Designing a nanobody against a Methanosarcina HPP family protein

A glutamate in a loop near the N-terminus marks this site on an HPP family protein from Methanosarcina, offering both its backbone and its acidic side chain to a nanobody. Every structure and outcome here comes from computation, not from experiment.

Target: MNVSEIMSEGPVSIKEGEFVTHARQLMRDHFLRGLIVVDEGNRLVGMLNDQDIMNVTSTRSNVTVSGYARQSPTITPDMDVVKAAKLMVQSKQNRVPVVKSTTDRTVMGILSDVDILRNADLPRNVSKTIEAIMTKKS

Starting nanobody: QVQLVEYGGGSVQAGGYLRLSCVASGSSISPYAMGWYRQAPGKERELVASILSSGYTNYADSVKGRFTISRDNAKNTVYLQMNSLKPEDTAVYYCAAKYARSGGRKYWGQGTQVTVSS

Co-folded model of the target and the binder:
């Protein structure tokens, strides 16, 4: 089973030149703790988390999200799900962006640890392996 | 909610070709990621090809260069062009749909038999 079979396409994202106040609005409106940051060509710039922008105190600020985007590990649609789960645990990420390829970082989707763990279509042996990986807290 | 029916299965000799169709009803396929899976006797069902709502395609290594997935949202149909068929391609082929914007459950067709004889 690969990432494309369980990932969510069209994740909520924000462009790097947009304001932190807009990012907060998107996170509230979509109940998100993290937000994908993209350039004008929908290529991955990074990930924004709620903790980073919660500390930005200006509500009238022209502060853009580009200064707060963190580098994120990425996965591809054809990557094996067990490999993706291992990468997520090793990097301590509960959500990772899915990009088209290692050389084309166009955002194709997002994969969350919850979506993997709750997927009913996983083979039982794969599901048990992923559960063991993701519940170890390492 | 979405219902899928596969067409175009049959028997062919090795080196031949077939084109499978998956016709959807009940809702548009536009918001769905679509895929073709196959299951040979005694084996687990495996992904053959997928096509995202964006049009991005993905193929199993065993079929790359021989099979082509496509979608026609206006006709509510997904296709699998299968060229250079081999006896190991013999299986029941299933169409599947997953709502593109969630990690939700797949909807499955009933399948169509493809038999490739040497």
């Amino acid at each position: 089973m690969n990432v494309s079979e369980i990932m969510s396409e069209g994740p909520v994202s924000i462009k790097e030149g947009e304001f932190v106040t807009h990012a907060r609005q998107l996170m509230r409106d979509h109940f998100l703790r993290g937000l994908i940051v993209v350039d004008e060509g929908n290529r991955l710039v990074g990930m924004l988390n709620d903790q980073d922008i919660m500390n930005v105190t200006s509500t009238r600020s022209n502060v853009t999200v580009s200064g707060y985007a963190r580098q994120s590990p990425t996965i591809t649609p054809d990557m094996d799900v067990v490999k993706a789960a291992k990468l997520m645990v090793q990097s301590k990420q509960n959500r990772v962006p899915v990009v088209k390829s290692t050389t084309d970082r166009t955002v194709m989707g997002i994969l969350s640890d919850v979506d993997i763990l709750r997927n009913a279509d996983l083979p039982r042996n794969v599901s048990k392996t992923i559960e063991a990986i993701m519940t170890k807290k390492s | 909610q979405v219902q899928l029916v596969e067409y175009g299965g049959g028997s062919v000799q090795a080196g031949g070709y077939l084109r499978l169709s998956c016709v959807a009803s009940g809702s548009s396929i536009s918001p769905y990621a679509m895929g073709w899976y196959r299951q040979a006797p005694g084996k687990e069902r495996e992904l053959v090809a997928s096509i995202l709502s964006s049009g991005y395609t993905n193929y199993a290594d065993s079929v790359k260069g021989r099979f082509t997935i496509s979608r026609d949202n206006a006709k509510n149909t997904v296709y699998l062009q299968m060229n250079s068929l081999k006896p190991e391609d013999t299986a029941v082929y299933y169409c599947a749909a997953k709502y593109a914007r969630s990690g939700g459950r797949k909807y499955w067709g009933q399948g169509t038999q493809v038999t490739v004889s040497s």

Numbering is sequential along each chain, not by an antibody scheme. The glutamate is target E9, initially held by binder L52 and S53 in CDR2 and A100 in CDR3. Framework Y37 and L47 meet a second target glutamate, the helical E5. All mutations are in the binder, and each variant is built on and compared with the baseline, the best design so far.

Variant 1. According to the structural model, L52K+N58R+R101K greatly decreases binding. In the baseline, L52 rests against target M7 and E9, N58 lies against D78, and R101 only grazes the target. The variant has no reliable placement. Lysine may be a poor substitute for leucine beside a methionine, but three simultaneous changes leave the cause open.

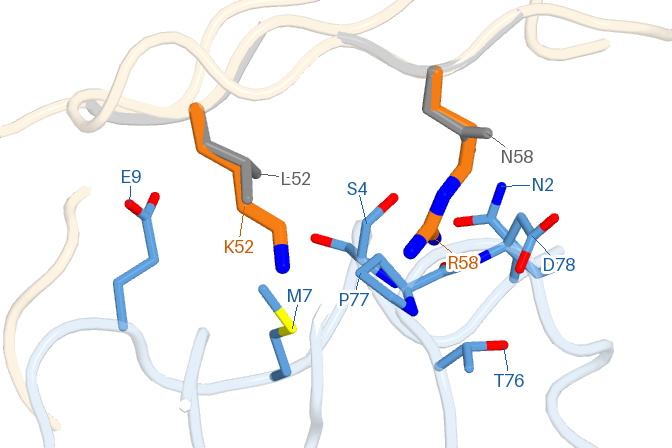
L52K and N58R overlaid on the baseline pose near target M7, E9 and D78, with old side chains gray, new ones orange and target residues blue. In every panel, a dashed line is a polar contact in that particular model; only those that persist from model to model count as bonds in the text.

Variant 2. Introduced into the binder, L52F+G103A+K106A gives a severely compromised predicted affinity. The model cannot settle on a complex. Alanine cannot keep the salt bridge from K106 to target D121, phenylalanine may crowd M7, and a methyl group at 103 could disturb the backbone hydrogen bond to S8.

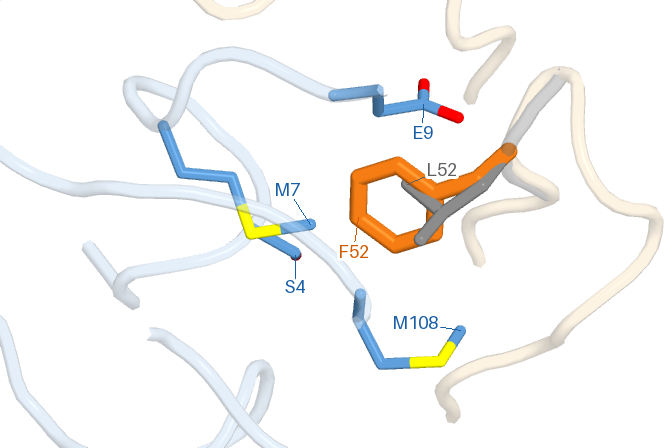
L52F overlaid on the baseline pose near target M7 and E9.

Variant 3. The S54R+G103R variant is expected to bind the target worse. R54 hardly reaches the target, much like the serine before it. R103 forms a salt bridge with target D115, but its backbone bond to S8 disappears, as does the bridge from binder K106 to D121. The new charge pair apparently does not repay those losses.

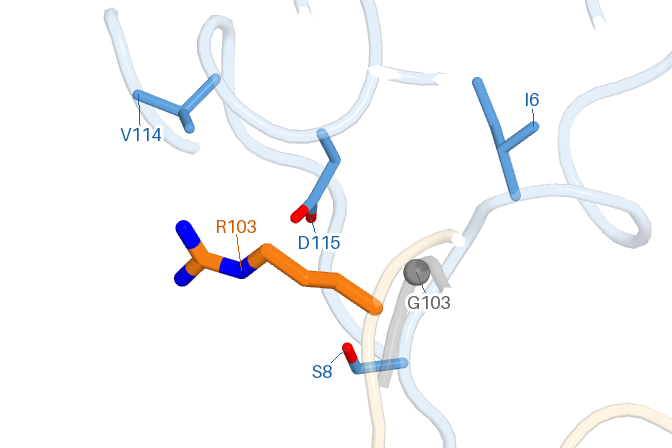
G103R with target S8 and D115.

Variant 4. For S53G+Y56D+R101K, predicted affinity falls relative to the baseline. No dependable pose emerges. Glycine lacks the hydroxyl with which S53 hydrogen-bonds to target E9, and aspartate is too short to cover P77, K100 and M108 as the Y56 ring does. Either loss could contribute.

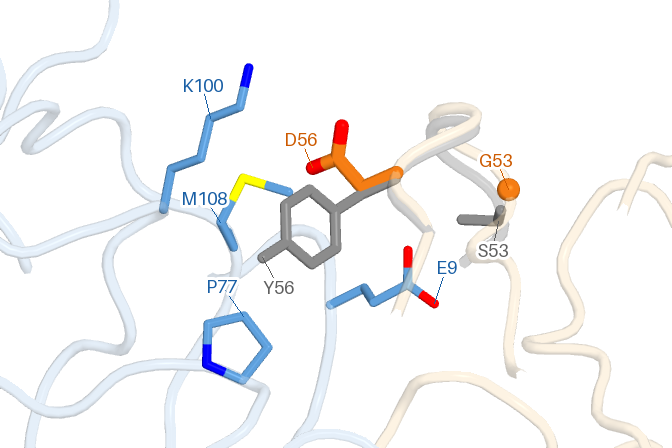
Y56D and S53G overlaid on the baseline pose near target E9, P77, K100 and M108.

Variant 5. The S50F+S54N+G104K variant engages the target more strongly in the model and becomes the baseline. S50 in CDR2 only brushed target S4, whereas F50 lies against both S4 and E5. Binder N58 also gains a hydrogen bond to S4. N54 remains marginal and K104 has no lasting contact, so the ring filling space beside the helix is the likeliest explanation, though it is not tested alone.

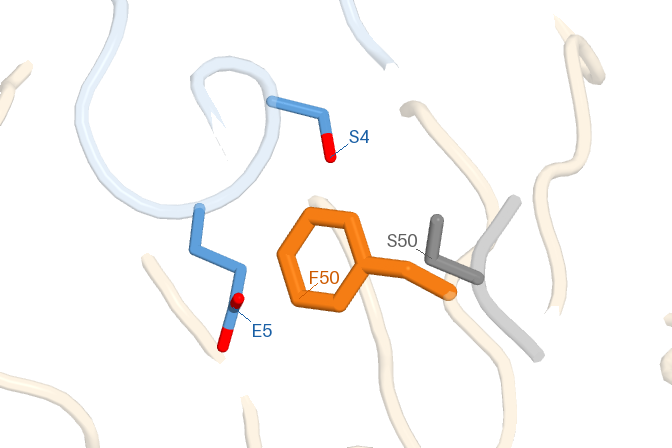
S50F with target S4 and E5.

Variant 6. Against the new baseline, Y56W+A100G+K106L is computed to bind far worse. Its position on the target is unresolved. A100 normally pairs backbones with target E9 and packs against it; glycine removes the methyl group and may loosen CDR3. Leucine cannot form a salt bridge with D121, and tryptophan adds bulk near P77 and M108.

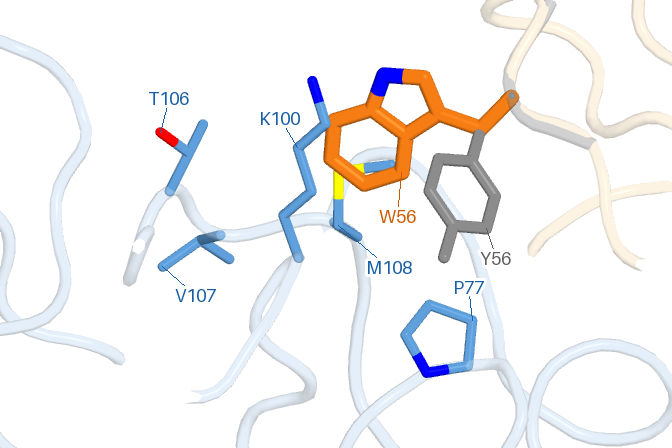
Y56W overlaid on the baseline pose near target P77, K100 and M108.

Variant 7. Modelling indicates that S53K+A100M+K106Y sharply decreases binding. No trustworthy pose remains. Both small residues holding target E9 become long ones, and the salt bridge to D121 is given up. Lysine might seem a natural partner for glutamate, but the close hydrogen bonding around E9 may leave little room for it.

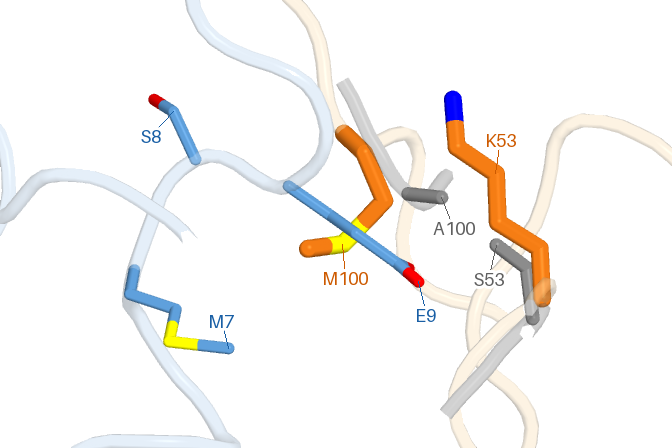
A100M and S53K with target M7, S8 and E9.

Variant 8. With Y56D+N58L in the binder, predicted affinity is roughly conserved, and the baseline stays. D56 keeps only the contact with target M108. L58 gives up the hydrogen bond to S4 but settles against P77 and D78, while binder R101 gains a backbone bond to S8. Leucine may be making up for surface that the tyrosine vacates.

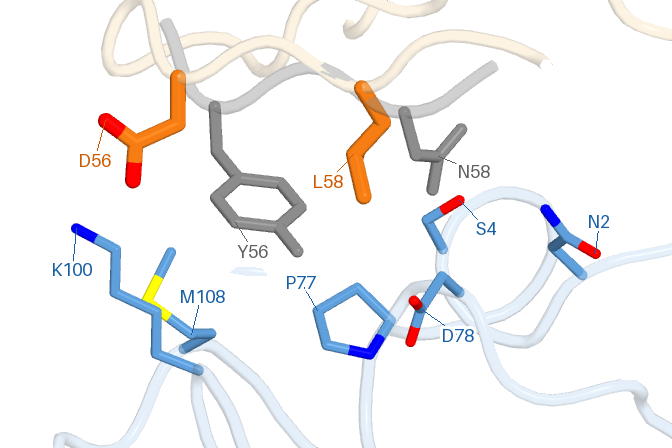
N58L and Y56D with target S4, P77, D78, K100 and M108.

Variant 9. The I29L+K106Y variant is predicted to bind better, and both mutations are carried forward. Residue 29 in CDR1 has no stable target contact before or after. Y106 surrenders the salt bridge and backbone bond to target D121, but still packs there and hydrogen-bonds to the E5 backbone. Binder K104 now pairs with D115, and R101 bonds to S8. Since K106Y also appears in variant 7, that loss more likely stems from the changes around E9.

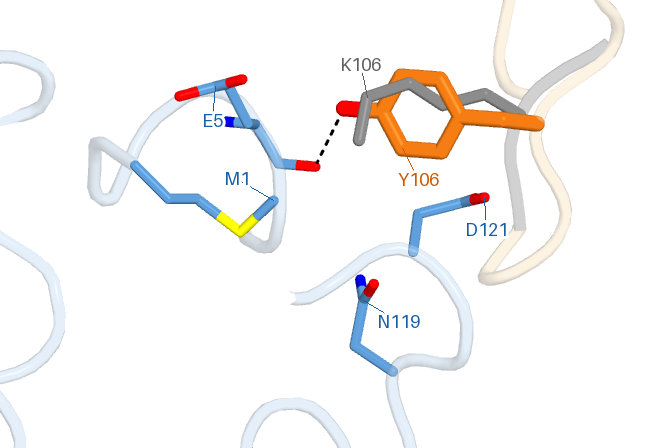
K106Y with target E5 and D121.

Variant 10. For F50Y+L52P+N54S, computed affinity drops steeply. The model finds no convincing complex. Proline constrains the backbone where L52 meets target M7 and E9, and could displace neighboring S53. The added hydroxyl at 50 must also fit beside S4 and E5. N54 bonds to E9 through its backbone in this baseline, which serine could also do.

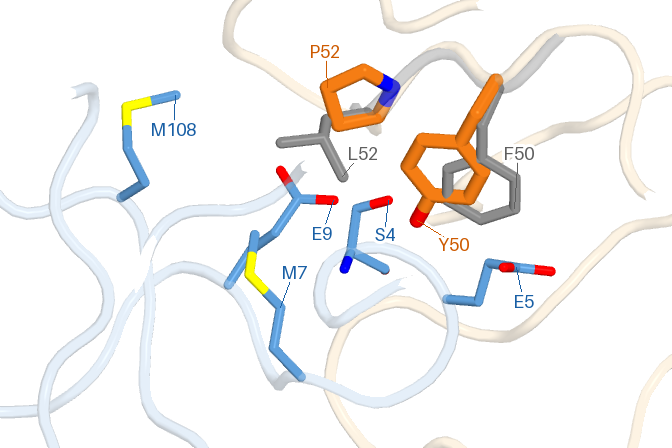
F50Y and L52P overlaid on the baseline pose near target S4, E5, M7 and E9.

Variant 11. The S53K+K98V variant is expected to engage the target much less strongly than the baseline. It lacks a credible pose. K98 in CDR3 lies along target E5 and donates a hydrogen bond to the M7 backbone, which a valine side chain cannot do. S53K again removes the small hydroxyl partner of E9.

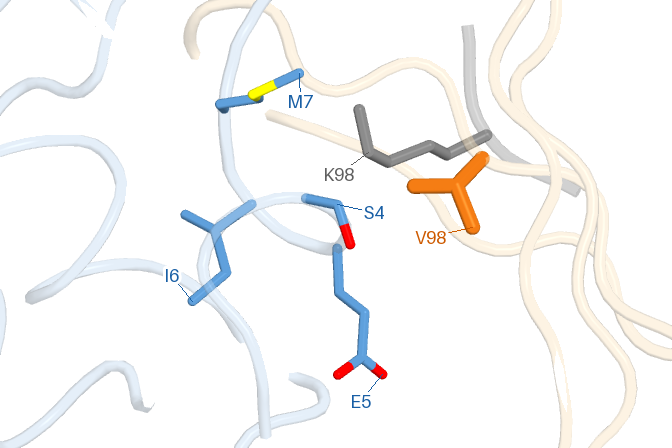
K98V overlaid on the baseline pose near target E5 and M7.

Variant 12. Compared with the baseline, N58R+K98F+Y106F comes out far worse in predicted binding. Its docking is uncertain. The two phenylalanines remove the donors that reach the backbone of target M7 and E5, while arginine replaces the compact partner of S4. Nonpolar rings probably cannot satisfy this stretch of exposed backbone.

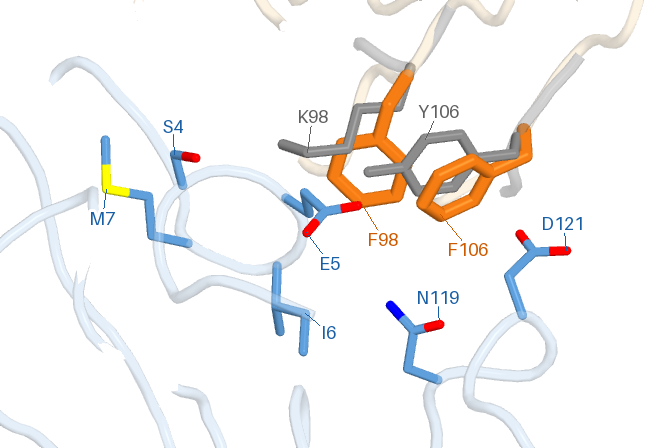
K98F and Y106F overlaid on the baseline pose near target E5, M7 and D121.

Variant 13. In the structural model, L52R+R101D+K104P weakens binding dramatically. No placement is well supported. Arginine puts a charge where leucine packs against target M7, and aspartate brings negative charge near E9. Proline removes the salt bridge to D115 and may reshape CDR3. Their separate effects are unknown.

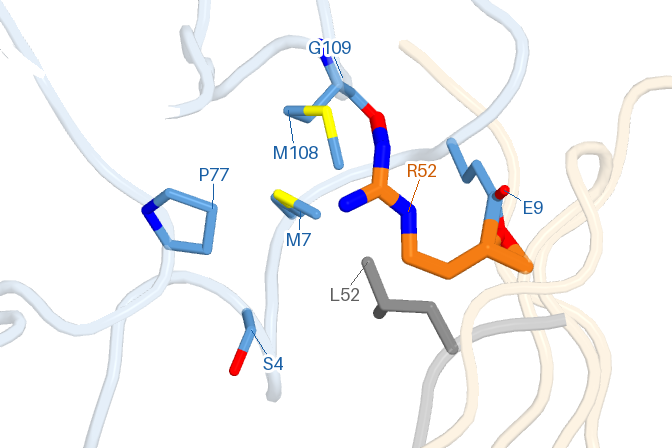
L52R with target M7, E9 and M108.

Variant 14. Introducing S53L+Y56Q leaves predicted affinity badly compromised. The binder has no clear position on the target. Leucine's side chain cannot hydrogen-bond to target E9, and glutamine offers no ring to P77, K100 and M108. Variant 8 tolerates losing that ring, albeit with L58 alongside, so suspicion falls mainly on position 53.

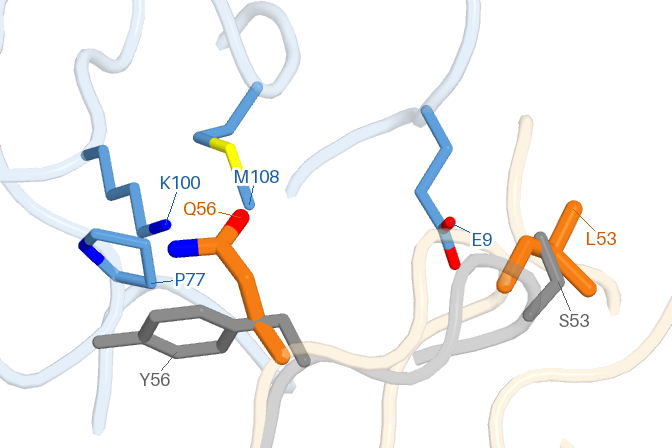
Y56Q and S53L overlaid on the baseline pose near target E9, P77, K100 and M108.

Variant 15. The L52G+R101Y variant is modelled to bind much worse. G52 loses target M7 and scarcely meets E9, and binder K98 no longer packs against E5. Y101 does lie against E9 and G10, and binder S102 takes over the backbone bond to S8. These gains seem unable to offset the gap left by leucine.

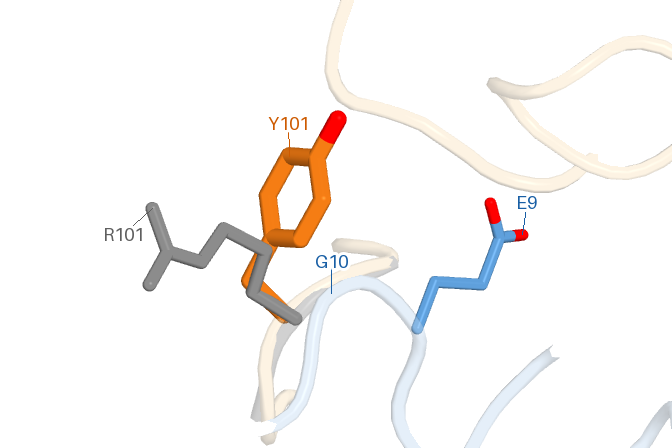
R101Y with target E9 and G10.

Variant 16. For N54S+T57P+K98R, predicted affinity rises, making this the baseline. Where K98 bonded only to the target M7 backbone, R98 reaches the backbones of S4, E5 and M7 while still packing on E5. A guanidinium group suits this, since it can donate to several carbonyls at once. Binder N58 adds a hydrogen bond to N2 and contact with D78. S54 keeps the backbone bond to E9, and P57 has no persistent contact. Arginine is the plausible driver, although proline could help by stiffening CDR2.

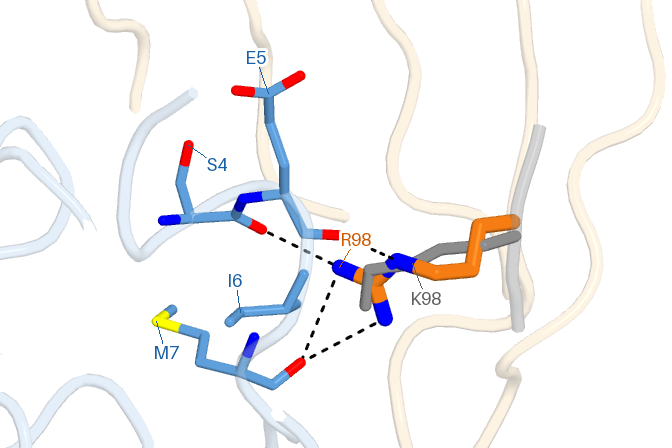
K98R with target S4, E5, I6 and M7.

Variant 16 is the best design overall, with a confidently modelled interface and far better predicted binding than the start. It carries I29L+S50F+T57P+K98R+G104K+K106Y, with position 54 back to serine.

Final nanobody: QVQLVEYGGGSVQAGGYLRLSCVASGSSLSPYAMGWYRQAPGKERELVAFILSSGYPNYADSVKGRFTISRDNAKNTVYLQMNSLKPEDTAVYYCAARYARSGKRYYWGQGTQVTVSS

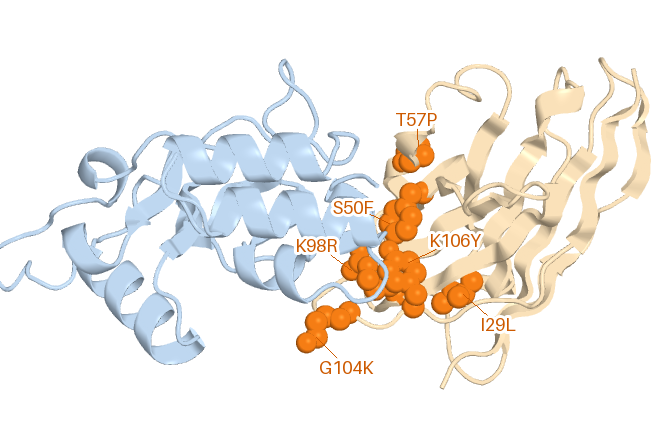
The final complex, with the target pale blue, the binder pale orange and side chains that differ from the start as orange spheres.

The predictions favor a binder that closely follows the target from S4 to E9. Around E9, they favor leucine at binder position 52, serine at 53 and alanine at 100, supported by backbone hydrogen bonds from 54 to E9 and from 101 to S8. Around E5, they favor framework Y37 and L47, a phenylalanine ring at 50, and donors that reach the target backbone: arginine at 98 and tyrosine at 106. Positions 56 and 58 are more flexible, with tyrosine and asparagine performing about as well as aspartate and leucine near P77 and M108.

The changes to avoid are replacing L52, S53 or A100 and putting a nonpolar residue at 98. Every such variant is predicted to bind worse, though always with other mutations present. Adding positive charge is no guarantee on this acidic site: a new salt bridge accompanies a loss in variant 3, and the final K104 sits close to the like charge of target R118. The models favor a close fit and satisfied backbone hydrogen bonds over charge pairing alone.